Biochemist: A tyrosine on the target, a phage adenine-specific DNA methyltransferase, sits among the framework side chains of a nanobody binder. Here are the sequences.

Target: MVTAQGELRFLGGIMDKLWKIADAMKRAAERDSHAGLYAEREDLASEISRYESWEDEGQRYGEPKPERPTLKSVNDALKFHGYKWNARSGEVVKA

Starting nanobody: EVQLVESGGGVVQPGGSLRLSCVASRISGRLGVMAWYRQTPGNQRDWLATITSRGSTTYADSVKGRFTVSRDNAKNTVYLQMNSLRPEDTALYYCRDYARRYWGQGTLVTVSS

Modelled complex:
């Protein structure tokens, strides 16, 4: 999942970090066969894509600016499923 | 090919109701954030409603209280229930899958008095 999207920095470092966490969530969900974490990753990726689409085009359609996913909201979702983001390793690990 | 297919459009009288469907076919994942838009000739598309993966909804002021977006994840389908329809709701209606930045081809709604 870290492909052209992860290499394009349209919104600065926070968007890169959010994509990095989303990719790590996918790796962890597949490693642990954890459907709930997989669903959280899909939701996060979709919300990031929604925000990026609004920056590119959605504002001209009258769509209100969506809230960008925050690091706090992502960490809360991870904690709910028994996981945490390890910034030093770049991995999502069991808490 | 990844396709979104809208359906349910047609001709109705003012005050009438229609339910639109947006079915995703050949999606290798599941639907994420979905939205409905509409377009009249010579104009840009207008955003109408958004529904998140968890079911949270937002609406444009012009349709709030009359239109309801909903989803059925088991069927990979999103709906737009349109009530109290007015002639100004006449438009081509589109759904959108933000995860893939795809549009459907649209379904025509005509509200004629």
């Amino acid at each position: 999942m870290v492909t052209a999207q992860g290499e394009l920095r349209f919104l600065g470092g926070i968007m890169d970090k959010l994509w990095k966490i989303a990719d790590a969530m996918k790796r962890a969900a597949e490693r642990d066969s954890h459907a709930g974490l997989y669903a959280e990753r899909e939701d996060l990726a979709s919300e990031i894509s929604r925000y990026e689409s609004w920056e590119d085009e959605g504002q001209r359609y009258g769509e209100p600016k969506p809230e960008r996913p925050t690091l706090k909201s992502v960490n809360d979702a991870l904690k709910f499923h028994g996981y945490k983001w390890n910034a030093r390793s770049g991995e999502v690990v069991k808490a | 090919e990844v396709q979104l297919v809208e359906s349910g459009g047609g001709v109705v009288q003012p005050g009438g109701s229609l339910r639109l469907s947006c079915v995703a076919s050949r999606i290798s994942g599941r639907l994420g954030v979905m939205a409905w838009y509409r377009q009249t000739p010579g104009n840009q598309r207008d955003w109408l409603a958004t529904i998140t993966s968890r079911g949270s909804t937002t609406y444009a002021d012009s349709v709030k209280g009359r239109f309801t977006v909903s989803r059925d994840n088991a069927k990979n389908t999103v709906y737009l229930q349109m009530n109290s329809l007015r002639p100004e709701d006449t438009a081509l209606y589109y759904c959108r899958d933000y995860a893939r930045r795809y549009w459907g081809q649209g379904t025509l709604v005509t509200v004629s008095s």

Numbering is sequential along each chain. How does the nanobody sit?

Structural biologist: Its Y37, R45, W47 and W103 surround that tyrosine, target Y61, while its CDR loops lie along a helix rich in acidic residues. These structures and outcomes all come from a model and await experimental checking. We compare each variant with the template, the best design so far.

Biochemist: Could S53N/R101K cost the binder some of its grip?

Structural biologist: No, the predicted grip stays about the same. In CDR2, N53 keeps serine's hydrogen bond to target D43 and adds packing there. In CDR3, K101 drops arginine's salt bridges to target E52 and D56, so those may be dispensable, unless the swaps offset each other.

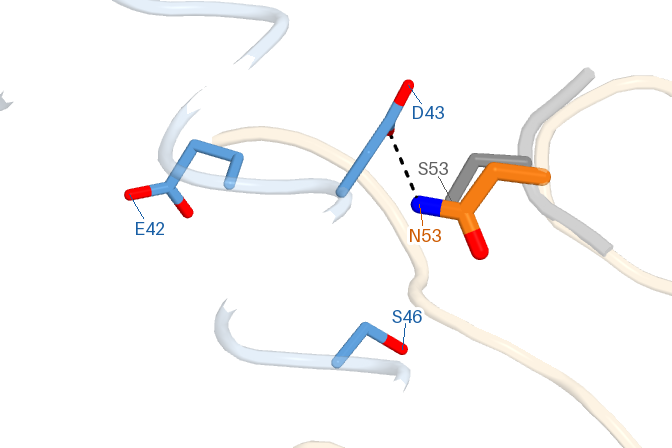
S53N near target E42, D43 and S46, with the old side chain gray, the new one orange and target residues blue. Only one of the repeated predictions is pictured each time, with dashes for its possible hydrogen bonds; the text follows the consensus of the predictions, so the two can differ.

Biochemist: Is R54W harmful or helpful to the complex?

Structural biologist: Harmful, by prediction. R54 in CDR2 forms salt bridges with target E40 and D43, whereas tryptophan merely rests against E40. This acidic patch probably prefers a positive charge to an aromatic ring.

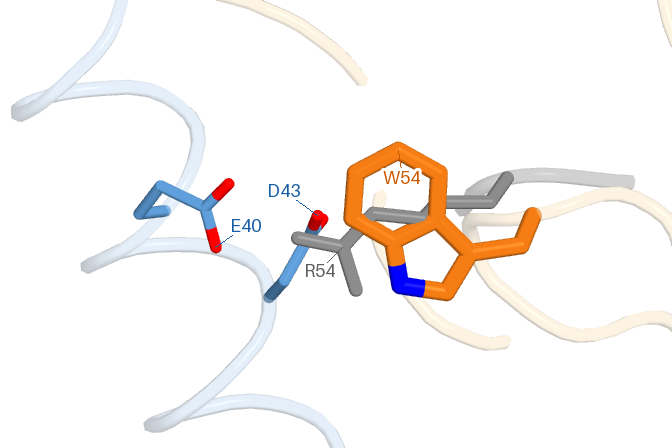
R54W beside target E40 and D43.

Biochemist: Say we engineered T52K into CDR2. Gain, loss, or no real change in binding?

Structural biologist: No real change is expected. Threonine only grazes target E47 and R50, and lysine reaches E47 for a salt bridge. However, binder R96 and Y98 lose contact with target S53, which may cancel the benefit. The starting design remains the template.

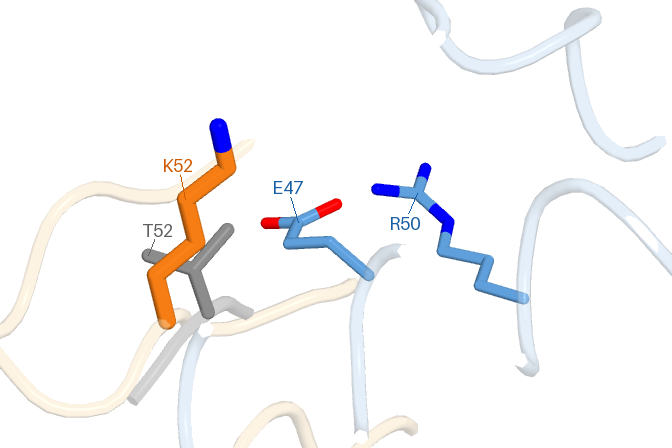
T52K with target E47 and R50.

Biochemist: Does V33H/T52K confer improved recognition?

Structural biologist: Yes, predicted recognition improves, and this becomes the template. In CDR1, H33 keeps valine's backbone hydrogen bond to target S46, adds packing on D43 and hydrogen-bonds to R50, which valine could only lean on. K52 hardly touches the target here. Since T52K alone is neutral, histidine is the likely contributor, its polar ring suiting this charged surface.

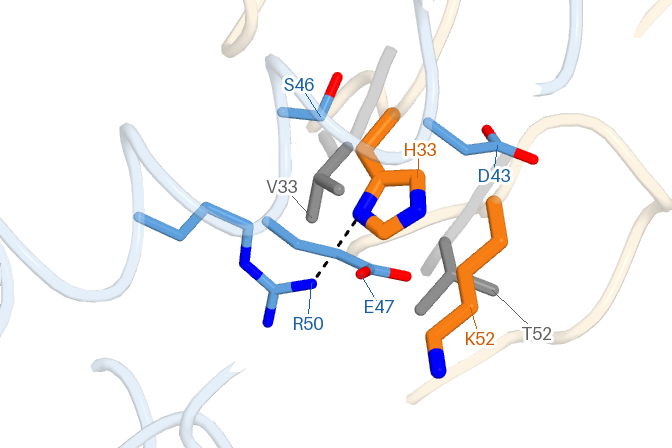
V33H/T52K with target D43, S46, E47 and R50.

Biochemist: Could A99F in CDR3 loosen the grip?

Structural biologist: No, the modelled grip is much as before. Alanine touches target A45, and phenylalanine extends to W19, R41 and S46 as well. Meanwhile binder Y98 loses a backbone hydrogen bond to target S49. The ring fits, but its extra contact brings no evident benefit.

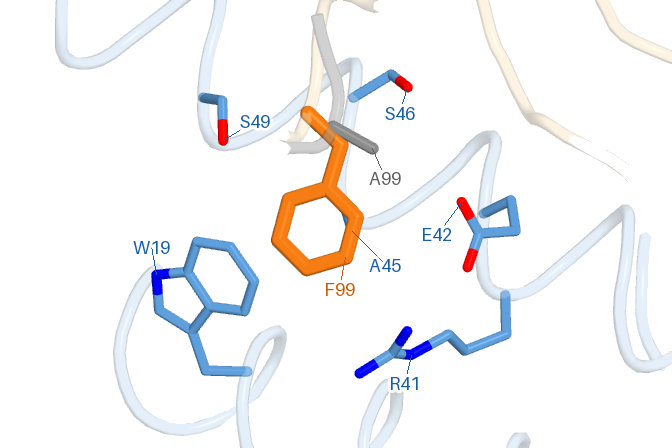
A99F among target W19, R41, E42, A45, S46 and S49.

Biochemist: Does Y98N help or harm the complex?

Structural biologist: It is predicted to help, so the template now carries V33H/T52K/Y98N. This CDR3 tyrosine packs on target S46, R50 and E63 and hydrogen-bonds to E63. Asparagine retains just the R50 packing and the backbone hydrogen bond to S49. Perhaps the smaller side chain lets the loops settle, since binder S53 gains a backbone hydrogen bond to target D43 and binder R54 reaches F80.

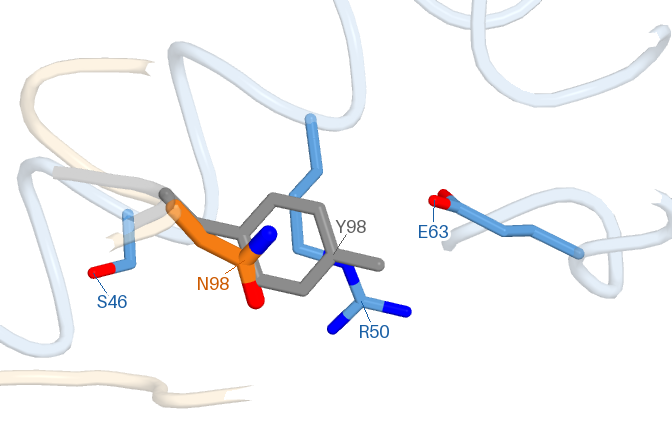
Y98N beside target S46, R50 and E63.

Biochemist: Suppose we introduce R30Y/L31F/R96T/A99V. Gain, loss, or little change?

Structural biologist: A predicted loss. In CDR1, Y30 keeps arginine's contact with target A35 but loses A39, and F31 is as peripheral as leucine. In CDR3, T96 gives up the salt bridge to target E57, though binder R100 picks one up, and V99 lacks alanine's backbone hydrogen bond to S46. The backbone bonds from binder H33 and N98 to the helix also go. The pose seems disturbed, but no single swap can be blamed.

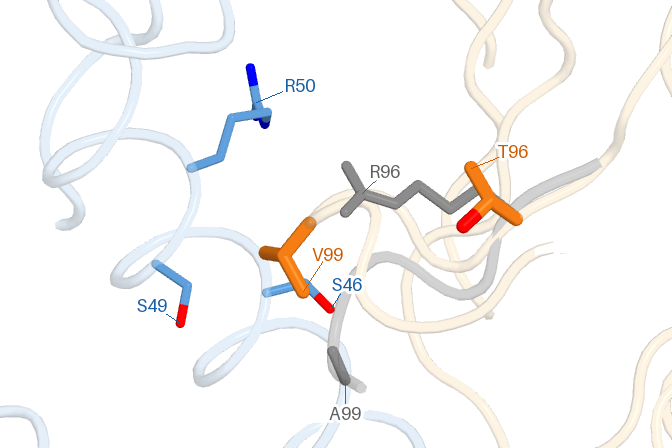
A99V and R96T near target S46, S49 and R50, with the old binder laid onto the new pose.

Biochemist: Does R30S improve recognition?

Structural biologist: No, computed recognition is essentially unaffected. Arginine packs on target A35 and A39, with no salt bridge in this template. Serine hydrogen-bonds to the A35 backbone and packs on Y38 and A39, so length and charge appear unnecessary here.

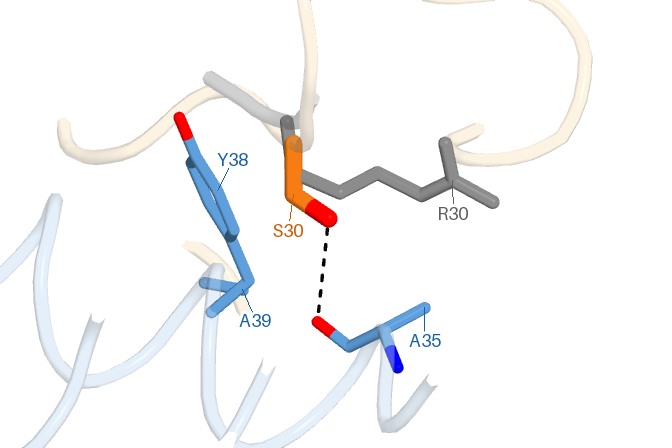
R30S with target A35, Y38 and A39.

Biochemist: Could R30H cost the binder some grip?

Structural biologist: Yes, the predicted grip loosens. Histidine touches the same target alanines as arginine, although binder S53 loses contact with A39. That hardly explains the drop. A ring may be awkward here, which would also fit the variant containing Y30.

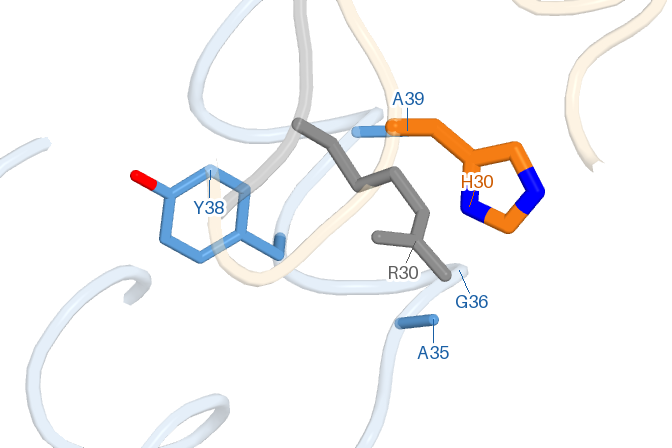
R30H near target A35, G36, Y38 and A39.

Biochemist: Is L31N/S53Y helpful or harmful?

Structural biologist: Harmful, in the model. N31, like leucine, scarcely meets the target. Y53 spreads over target Y38, A39 and E42 and keeps the backbone hydrogen bond to D43, but loses the one from serine's side chain. Binder N98 also loses its bond to target S49. Bulk at position 53 may be responsible, though the swaps can't be separated.

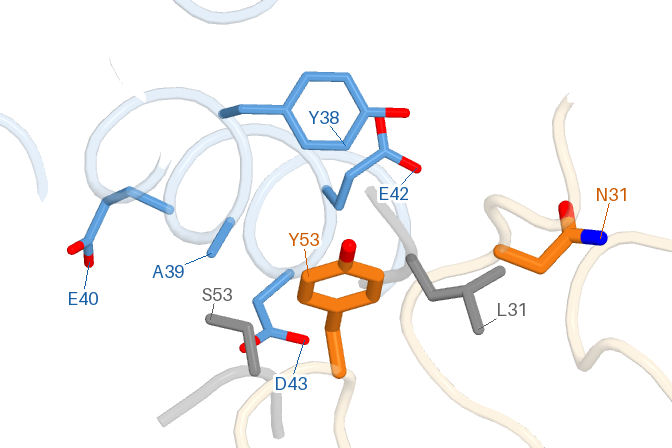
S53Y and L31N with target Y38, A39, E40, E42 and D43.

Biochemist: Say we engineered in S28P/G29A/K52T/R54S. Would binding rise, fall or hold?

Structural biologist: It is predicted to fall sharply, and the model finds no reliable docking arrangement. In the template, binder S28, G29 and K52 only skim the target, while R54 pairs with E40 and packs on F80. Losing that charge is a plausible cause, given R54W, but proline and alanine could also restrict CDR1.

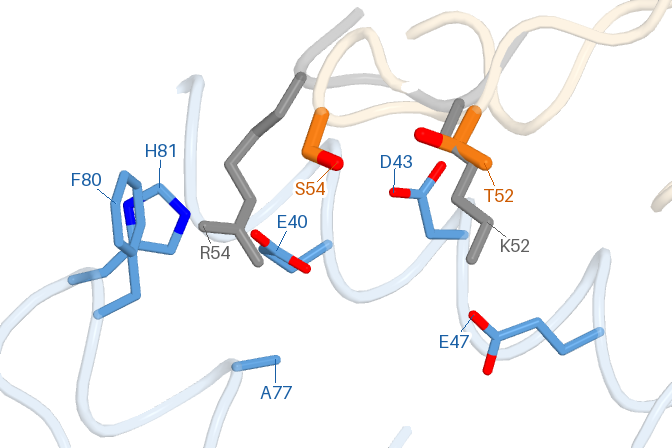
R54S and K52T near target E40, D43, E47 and F80, with the variant laid onto the earlier design's pose.

Biochemist: Does G32P give better recognition?

Structural biologist: No, predicted recognition is far worse. This CDR1 glycine lies lightly against target A39, E42, D43 and S46. Proline packs on E42, but neighbouring binder H33 loses its hydrogen bonds to target S46 and R50. Proline's constrained backbone probably prevents the loop from placing that histidine.

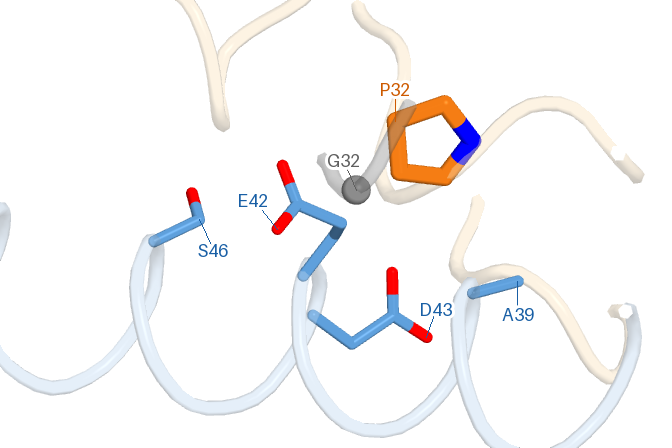
G32P against target A39, E42, D43 and S46.

Biochemist: Could S53T weaken the hold?

Structural biologist: Yes, the hold is expected to weaken. Threonine preserves serine's hydrogen bonds to target D43, but its packing shifts from A39 to E42 and D43, and binder R54 trades F80 for a hydrogen bond to H81. The branched side chain may nudge CDR2, though the contacts give no clear cause.

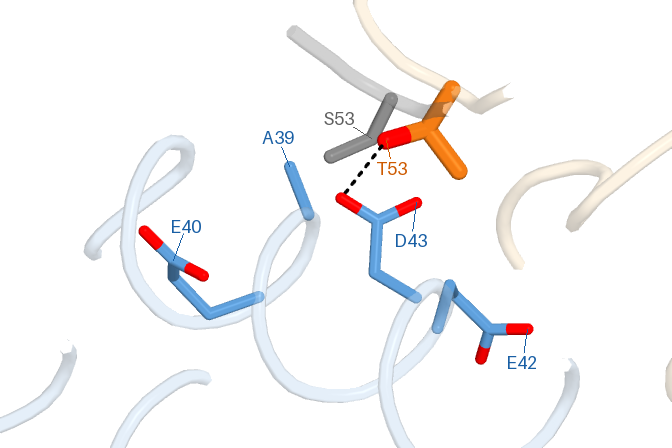
S53T beside target A39, E40, E42 and D43.

Biochemist: Would G29K/R30S/L31K/N98Q harm the complex or help it?

Structural biologist: Help it, by prediction, and all of these swaps join the template. Where leucine only brushes the helix, K31 packs on target Y38 and E42 and makes a backbone hydrogen bond to E42. K29 stays peripheral, S30 gives up arginine's packing, and Q98 keeps asparagine's contacts with S49 and R50. The lysines may suit the acidic surface, but the credit belongs to the group. The gain comes despite binder R100 nearing the like-charged target R41.

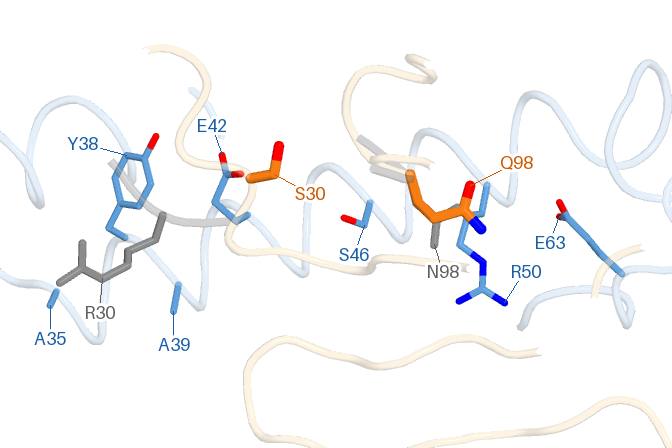
N98Q and R30S with target A35, Y38, A39, E42, S46, R50 and E63.

Biochemist: If we put in K52W, is that a gain, a loss, or neither?

Structural biologist: A large predicted loss, with no convincing pose for the complex. Binder K52 only grazes target D43, so lost contact explains little. As threonine and lysine are both tolerated, tryptophan may simply be too bulky here.

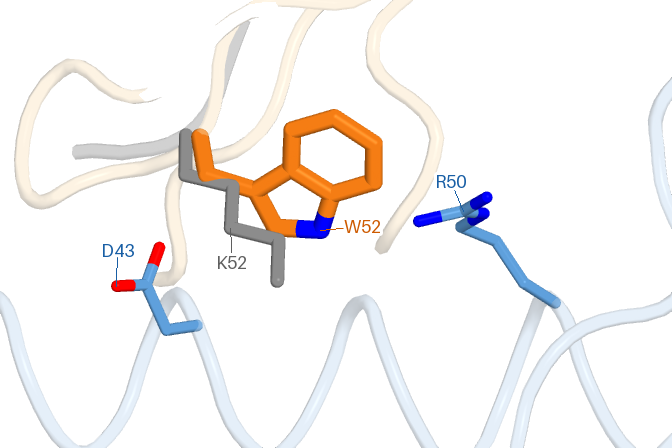
K52W near target D43 and R50, with the variant laid onto the earlier design's pose.

Biochemist: Does T50S in CDR2 improve recognition?

Structural biologist: No, modelled recognition worsens greatly. Threonine makes only slight contact with target R50, and serine has no lasting contact. Yet binder H33 loses its bond to R50, forming others to D43 and E47, and binder K31 loses its backbone bond to E42. Threonine's methyl group may support the neighbouring loop from behind.

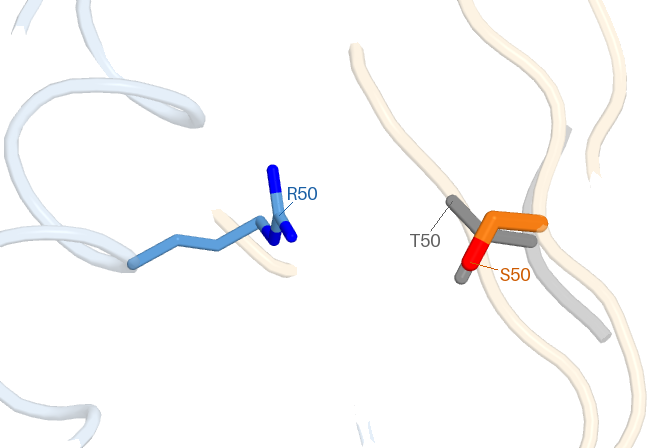
T50S beside target R50.

Biochemist: Which design comes out best overall?

Structural biologist: The one carrying G29K/R30S/L31K/V33H/T52K/Y98Q. It has a confidently modelled interface and is predicted to bind far better than the starting nanobody.

Its sequence: EVQLVESGGGVVQPGGSLRLSCVASRISKSKGHMAWYRQTPGNQRDWLATIKSRGSTTYADSVKGRFTVSRDNAKNTVYLQMNSLRPEDTALYYCRDQARRYWGQGTLVTVSS

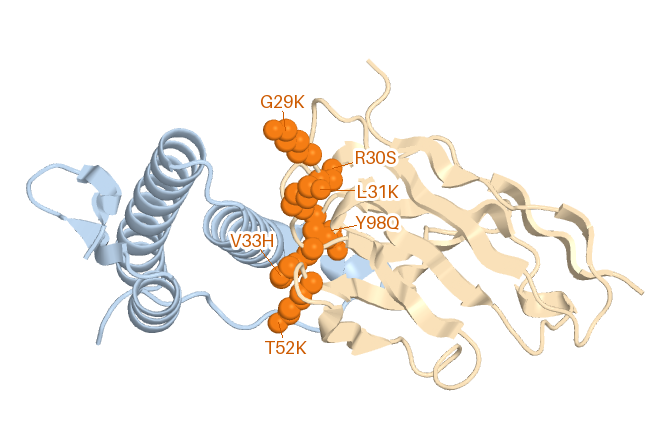
The whole final complex, with the target pale blue, the binder pale orange and side chains that differ from the start as orange spheres.

Biochemist: So what does this target want from a binder?

Structural biologist: The predictions favor a framework cradle for target Y61, built from binder Y37, R45, W47 and W103, although no swap probes it. Along the helix, they favor polar and basic side chains. Binder H33 bonds to target S46 and R50, a small S53 to D43, and R54 to E40, while K31, favored as part of a group, lies against Y38 and E42. Binder position 98 does well with an amide side chain beside target S49 and R50, and binder R96 and R101 pair with target E57.

Keep binder G32 and T50, slight as their contacts are. Avoid proline at 32, serine at 50, tryptophan at 52 or 54, threonine at 53, and probably rings at 30 and 53. Here, added aromatic bulk brings no predicted gain, even where it touches more of the target.